Student: The target is a pili assembly chaperone N-terminal domain-containing protein from Enterobacteriaceae.

Target sequence: MQAWIDDGDTSLPPEKIQVPFMLTPPVAKIGANSGQQVKIKIMPNKLPTNKESIFYLNVLDIPPNSPEQEGKNALKFAMQNRIKLFYRPAGIAPVNKATFKKLLVNRSGNGLVIKNDSANWVTISDVKANNVKVNYETIMIAPLESQSVNVKSNNANNLASDHYR

Starting binder: MKKILKIEIEGEELTAPIKDNKLYFTIDGNEFKLIPLGKQRIVKVEKERNDEGKITKLTVEVEIEE

Folding the sequences together gives this model.
Amino acid sequence: MQAWIDDGDTSLPPEKIQVPFMLTPPVAKIGANSGQQVKIKIMPNKLPTNKESIFYLNVLDIPPNSPEQEGKNALKFAMQNRIKLFYRPAGIAPVNKATFKKLLVNRSGNGLVIKNDSANWVTISDVKANNVKVNYETIMIAPLESQSVNVKSNNANNLASDHYR
Amino acid sequence: MKKILKIEIEGEELTAPIKDNKLYFTIDGNEFKLIPLGKQRIVKVEKERNDEGKITKLTVEVEIEE
């Protein structure tokens, strides 16, 4: 088992990613089926104090010695073991109704663009038009960023974003 | 194949509510949320306490996919 934490930025090599977490052990040999364990310690940091941050705990199952294999199929599923780790600074209020009022919804072609004008990561389960859910998947939008949303049936003429979570 | 991942978290005074397959904990007044993705499930949380009864270590067991 290999484990590491990243911030979602794929533009840097893994060894240059700087996150305020220390993992022990950073690489673990897979032994018996029990005892796969990582220890996470948060370090002193200079994370933004005006917005939430997201990190990902990645867990990769190290394949057995693969005689001349390219590591296909089942190994791809193991590489998708990611666990989200959110950080909310003490000065940032938890998500509430006022946060949802900072979501700016606009049409874009056959879909939507939602801007999150708040300091929180916002998770949206339902975007409704005429009381019908129009989004296919749960939506996550970073603080101060926008997300494009594909909508069902291309008939989102009167969208209402009143069922946020 | 399902496997168990144990995640150990240290702090001085932790709180560890689990809600909707999410673990919340606080370190130095800052809130953290640990959220498994997909079909991953938090199946156990063990708490260790110091001599003052404060929670100083969490061991979180997450069932992960093959």

Tutor: All structures and binding effects here are computed estimates, untested by experiment.

Student: The first round changes binder Lys6 to Met. Lys6 makes backbone hydrogen bonds with target Gln36 and Val38 and rests against Gln37. How does the variant compare with the start?

Tutor: Behind it in predicted binding, with no reliable bound arrangement. Met could keep the backbone bonds, so the loss may involve lysine's charge or polarity. The start remains the current lead.

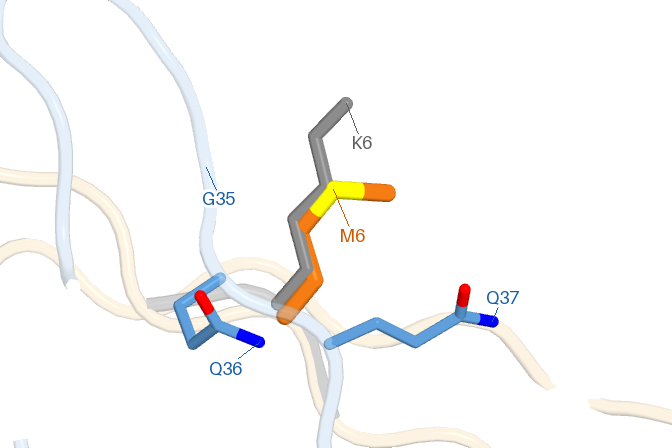
Lys6 to Met near target Gly35, Gln36 and Gln37, with the old side chain gray, the new one orange and target residues blue. Only one of the repeated predictions is pictured each time, with dashes for its possible hydrogen bonds; the discussion ignores those that don't recur across predictions.

Student: Glu66, at the binder's end, has no steady target contact. Does Glu66 to Arg reduce affinity?

Tutor: No, predicted affinity rises, making this the current lead. Arg66 grazes target Met79, and binder Leu5 gains contact with target Gln36. Removing a negative charge near target Asp61 may help.

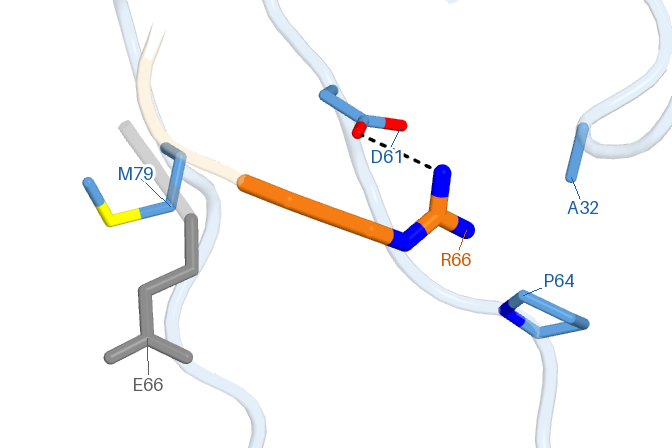
Glu66 to Arg near target Asp61, Pro64 and Met79.

Student: Binder Ile27 sits against target Ile42. Would Ile27 to Leu be worth keeping?

Tutor: No, predicted binding declines, and the binder's placement becomes uncertain. The contacts don't explain why so conservative a swap costs anything.

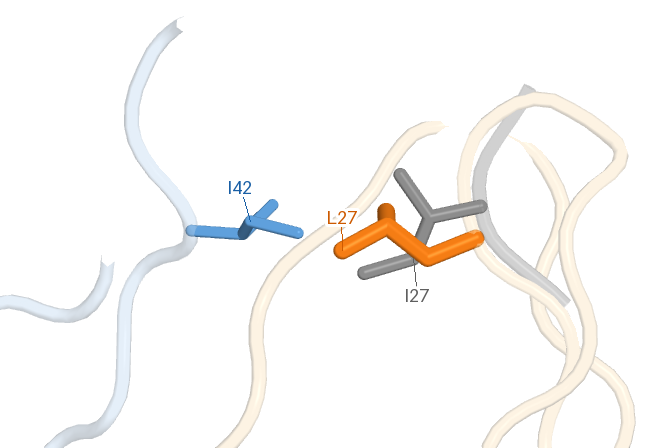
Ile27 to Leu beside target Ile42.

Student: Next come Leu37 to Ser, Ile64 to Val and Arg66 to Glu together. Loop residue Leu37 touches target Arg82 and Lys84, Ile64 touches Asn81, and Arg66 grazes Met79. How does this stack up?

Tutor: Far behind the current lead in predicted binding, with no dependable docking. Two side chains shrink and the earlier gain is reversed, but the blame can't be apportioned.

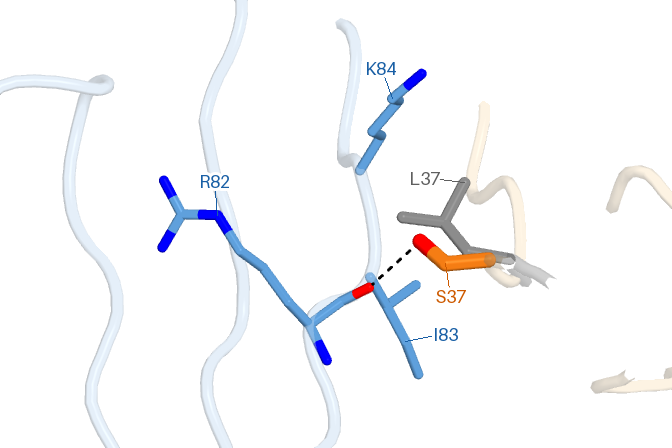
Leu37 to Ser near target Arg82, Ile83 and Lys84.

Student: Binder Lys33 pairs its backbone with target Phe86 and leans on that residue. Does Lys33 to Val weaken binding?

Tutor: No, predicted affinity is about the same, so Lys stays. Val, well suited to strands, keeps both interactions, suggesting that they need no charge.

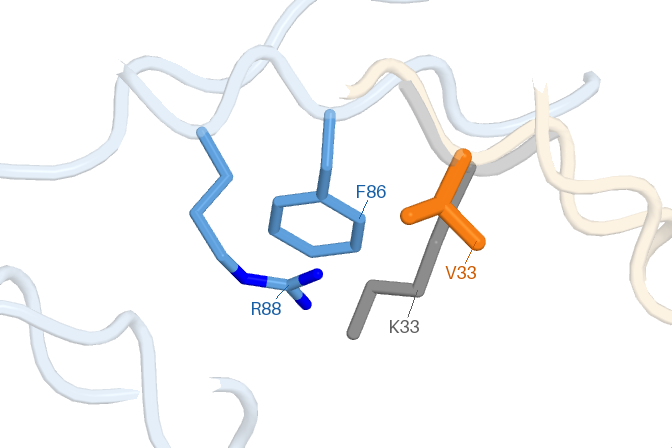
Lys33 to Val near target Phe86 and Arg88.

Student: Would Lys33 to Arg, at that same Phe86 contact, be worth keeping?

Tutor: Yes, predicted binding improves, and it joins the current lead. Arg keeps the Phe86 interactions and reaches target Glu52 for a salt bridge, which probably outweighs sitting near the target's positive Arg88.

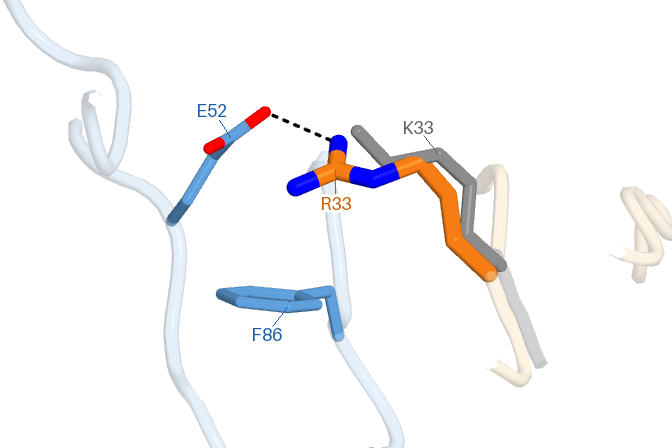
Lys33 to Arg near target Glu52 and Phe86.

Student: Now Ile7 to Met with Glu8 to Arg, in the binder's first strand. Ile7 touches target Val38, Ile40 and Leu57. Glu8 hydrogen-bonds to Gln37, touches Lys39 and pairs its backbone with Val38 and Ile40. Where does this land?

Tutor: Far behind in predicted binding. The backbone pairing survives, but Met7 loses Val38, and Arg8 loses the Gln37 hydrogen bond while bringing positive charge beside target Lys39. Either mutation could be responsible.

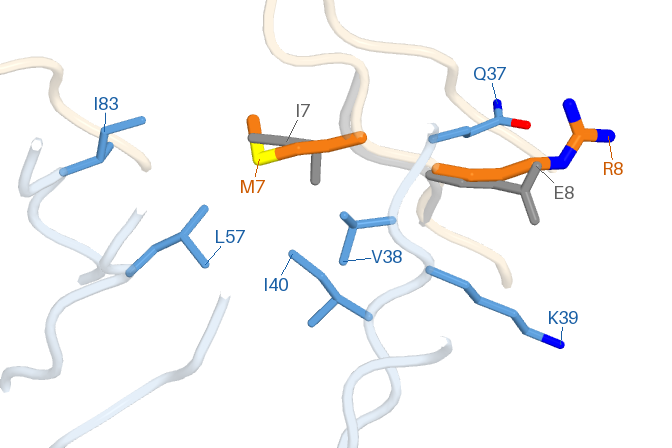
Ile7 to Met and Glu8 to Arg near target Gln37, Val38, Lys39, Ile40 and Leu57.

Student: Binder Asn30 lies against target Tyr87 and hydrogen-bonds to it and to the Ala90 backbone. Does Asn30 to Gln lower affinity?

Tutor: Yes, predicted affinity falls sharply. Gln still touches Tyr87 but loses the hydrogen bonds. Its extra methylene probably pushes the amide out of position.

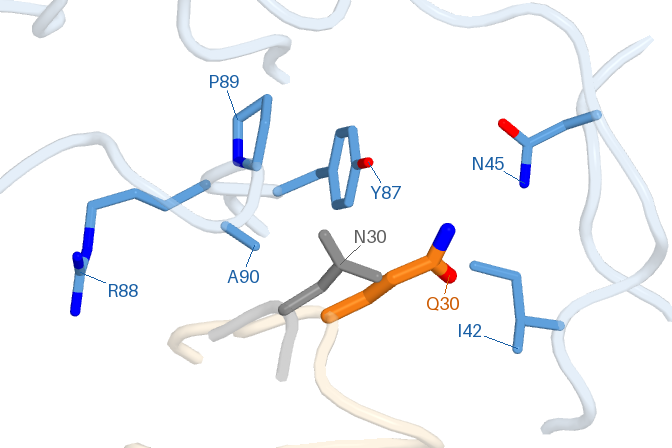
Asn30 to Gln near target Tyr87, Pro89 and Ala90.

Student: Consider Lys3 to Phe, Phe25 to Tyr and Arg66 to Gln. Lys3 forms a salt bridge with target Asp61, Phe25 touches Leu85, and Arg66 skims Asp61, Pro64 and Met79. Are they worth adopting?

Tutor: Yes, predicted binding improves, and all three enter the current lead. Phe3 rests on target Ile30 and Asp61, Tyr25 only brushes Leu85, and Gln66 hydrogen-bonds to Asp61. Binder Leu34 and Val62 gain contact with target Leu85 and Ile83 respectively, while binder Ile27 loosens from Ile42. The added packing and hydrogen bond may offset the lost salt bridge, though no single mutation can be credited.

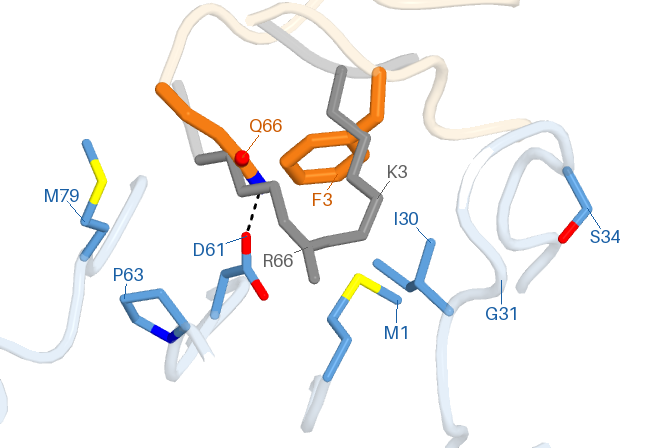
Lys3 to Phe and Arg66 to Gln near target Ile30, Asp61 and Met79.

Student: Binder Ile64 touches target Asn81. How does Ile64 to Phe compare?

Tutor: Roughly level in predicted binding, so Ile stays. The ring also reaches target Val59 and Ile83, while binder Phe3 trades target Ile30 for Val59. Extra contact needn't bring extra affinity.

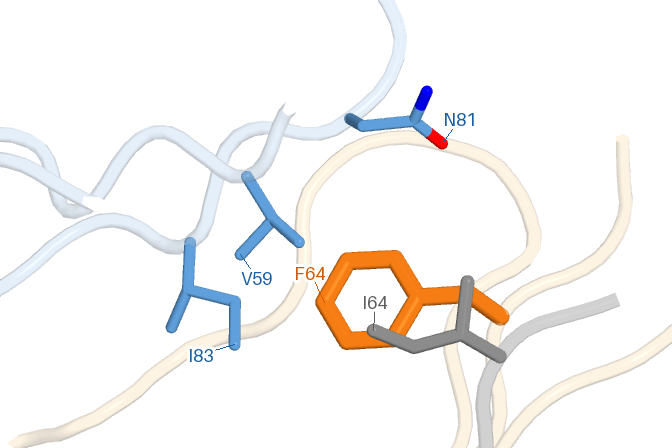
Ile64 to Phe near target Val59, Asn81 and Ile83.

Student: Binder Glu31 meets target Arg88 through backbone pairing, packing and a salt bridge. Does Glu31 to Tyr reduce affinity?

Tutor: Yes, the prediction is weaker. Tyr keeps the pairing and packing and adds contact with target Ala90, but the salt bridge goes, as does binder Asn30's bond to Ala90. New contacts elsewhere apparently don't compensate.

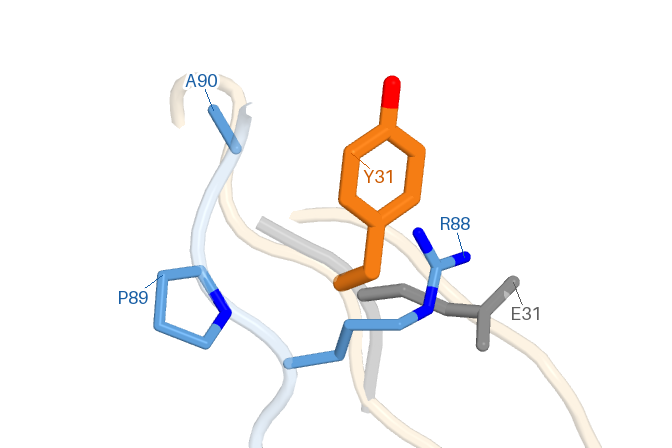
Glu31 to Tyr near target Arg88, Pro89 and Ala90.

Student: Would Glu31 to Met, facing that same Arg88, be worth keeping?

Tutor: No, predicted binding declines steeply. Met keeps the pairing and packing, but the binder shifts and its Leu34 leaves target Leu85. Both replacements lack the salt bridge, suggesting that negative charge matters here.

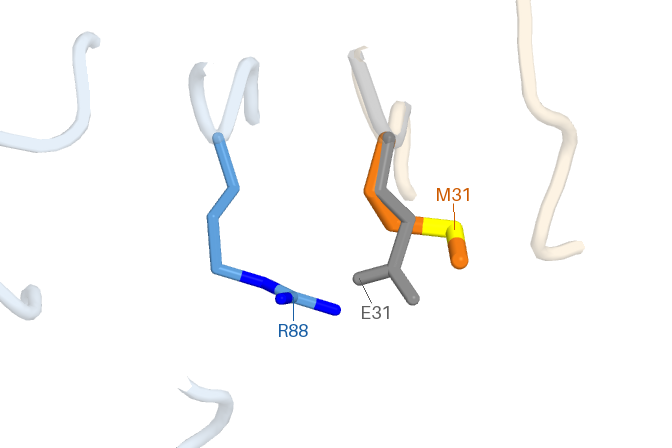
Glu31 to Met beside target Arg88.

Student: This round pairs Ile27 to Leu with Leu37 to Gln. Ile27 now just skims target Ile42, and Leu37 touches Arg82 and Lys84. How does it stack up?

Tutor: About level in predicted binding, so neither is kept. Leu27 still skims Ile42, and Gln37 in the binder keeps its predecessor's contacts while hydrogen-bonding to Lys84. Losses elsewhere, including binder Gln66's bond to target Asp61, may cancel that gain.

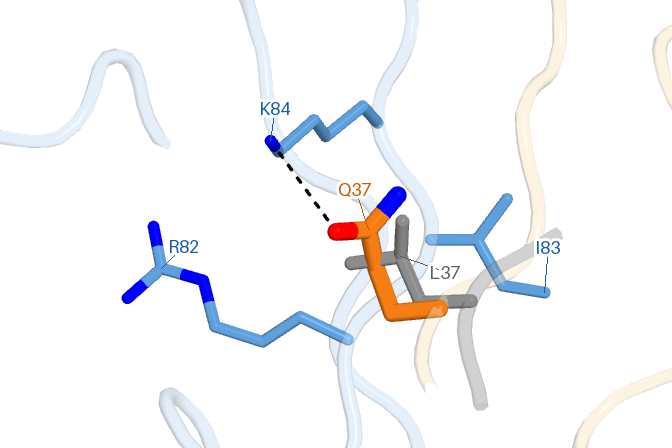
Leu37 to Gln near target Arg82, Ile83 and Lys84.

Student: Take Gly29 to Met with Phe32 to His. Gly29, in a loop, grazes target Ala90, and Phe32 nestles among Phe21, Ile42, Leu85 and Tyr87. Does affinity suffer?

Tutor: Yes, heavily in the prediction, and no trustworthy complex emerges. The loop may need glycine's flexibility, or the hydrophobic patch may disfavor a more polar ring. This round can't separate the two.

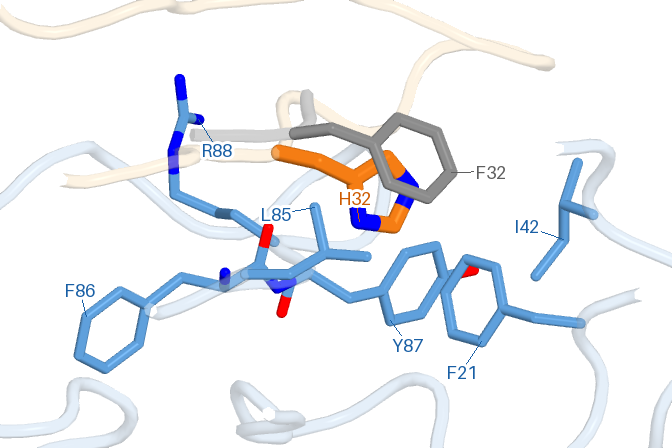
Phe32 to His, laid onto the earlier design's pose, near target Phe21, Ile42, Leu85 and Tyr87.

Student: What about Phe3 to Ile, Leu5 to Trp and Lys22 to Tyr? Phe3 touches target Ile30 and Asp61, Leu5 touches Met1, Gln36 and Val38, and Lys22 lies against the like-charged Arg165. Worth keeping?

Tutor: No, predicted binding drops greatly, with the binding mode left unresolved. Bulky Trp might crowd the first strand's interface, but its effect isn't isolated.

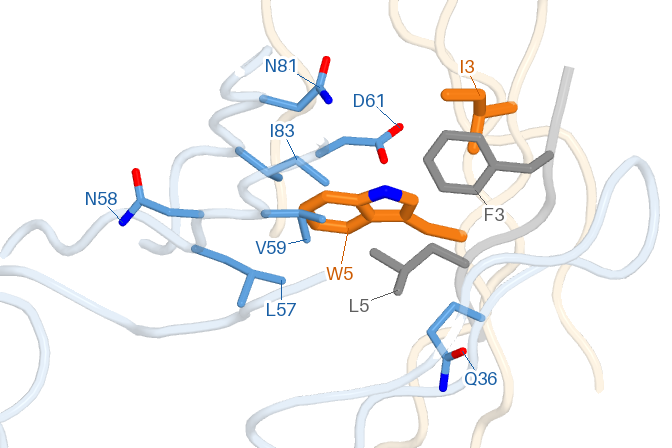
Phe3 to Ile and Leu5 to Trp near target Gln36, Val59 and Asp61.

Student: Now Lys22 to Ile with Arg33 to Val. Lys22 sits by target Arg165, while Arg33 contacts Phe86, bridges to Glu52 and lies near Arg88. How does the pair compare?

Tutor: Ahead in predicted binding, and it becomes the current lead. Ile22 has no steady target contact, and Val33 keeps the Phe86 interactions without the salt bridge. Binder Ile9 gains contact with target Ile40, and binder Gln40 bonds to the target's Arg82 backbone. Less repulsion from the target's arginines may explain the gain. Val33 only matched Lys earlier, which hints at position 22 without proving it.

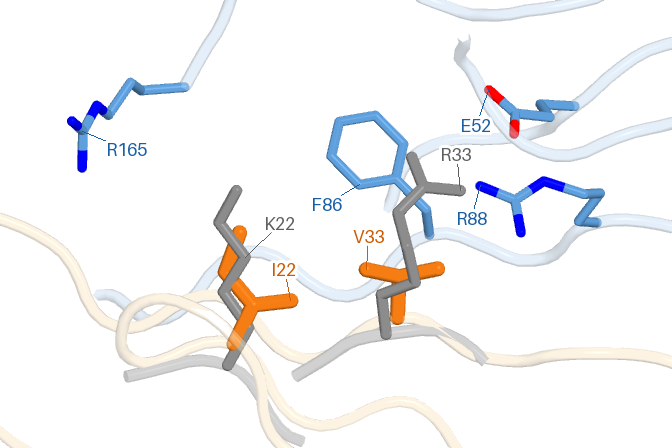
Lys22 to Ile and Arg33 to Val near target Glu52, Phe86, Arg88 and Arg165.

Student: Does Phe32 to His alone, among target Phe21, Ile42, Leu85 and Tyr87, reduce affinity?

Tutor: No, predicted affinity is about unchanged, and Phe stays. His keeps the same neighbors, so either flat ring seems to fit. That casts suspicion on Gly29 to Met in the earlier pair, although the current lead has changed since.

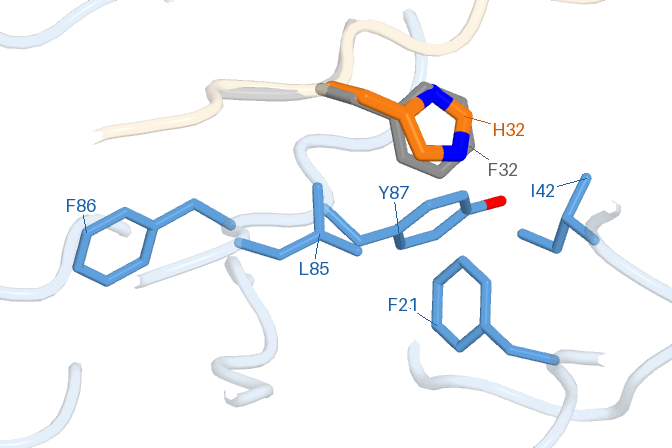
Phe32 to His near target Phe21, Ile42, Leu85 and Tyr87.

Student: Binder Ile27 now lacks any steady target contact. Is Ile27 to Leu worth adopting here?

Tutor: Not especially; predicted binding barely changes, so Ile stays. Leu only brushes target Ile42. This swap hurt when Ile27 sat firmly against Ile42, so its cost seems to depend on the surrounding design.

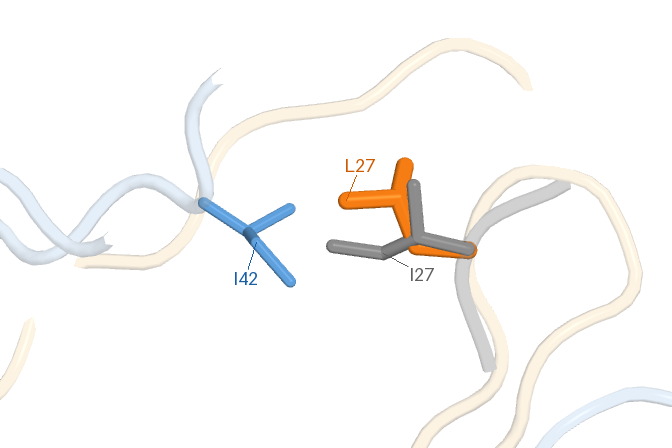
Ile27 to Leu beside target Ile42.

Student: Which design is best overall?

Tutor: The one from the Lys22 to Ile and Arg33 to Val round. It differs from the start by Phe3, Ile22, Tyr25, Val33 and Gln66, and is predicted to bind far better, with a confidently modeled interface.

Final binder: MKFILKIEIEGEELTAPIKDNILYYTIDGNEFVLIPLGKQRIVKVEKERNDEGKITKLTVEVEIEQ

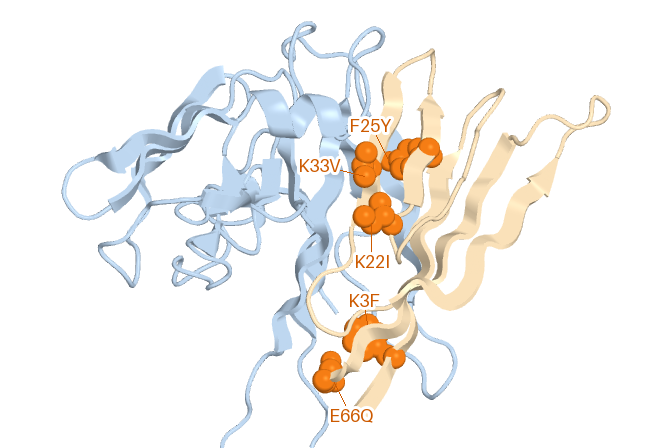
The final complex, with the target pale blue, the binder pale orange and side chains that differ from the start as orange spheres.

Student: What does this target want from a binder?

Tutor: The predictions favor backbone pairing along two target strands: binder positions 4, 6 and 8 with Gln36, Val38 and Ile40, and positions 31, 33 and 35 with Arg88, Phe86 and Lys84. Hydrophobic binder residues Leu5, Ile7, Ile9 and Leu34 cover target Val38, Ile40, Leu57, Val59, Ile83 and Leu85, while a flat ring at 32 sits by Phe21 and Tyr87.

Among polar residues, they favor the binder's short Asn30 for target Tyr87 and Ala90, Glu31 for Arg88, Glu8 and Glu10 near Lys39, and Gln66 for Asp61, with Lys6 retained. Binder positions 33 and 64 are more forgiving.

They disfavor lengthening Asn30, removing Glu31's charge, Met at 6 and Glu at 66. On evidence from combined mutations only, they also caution against positive charge at 8 or 22, Trp at 5 and replacing Gly29.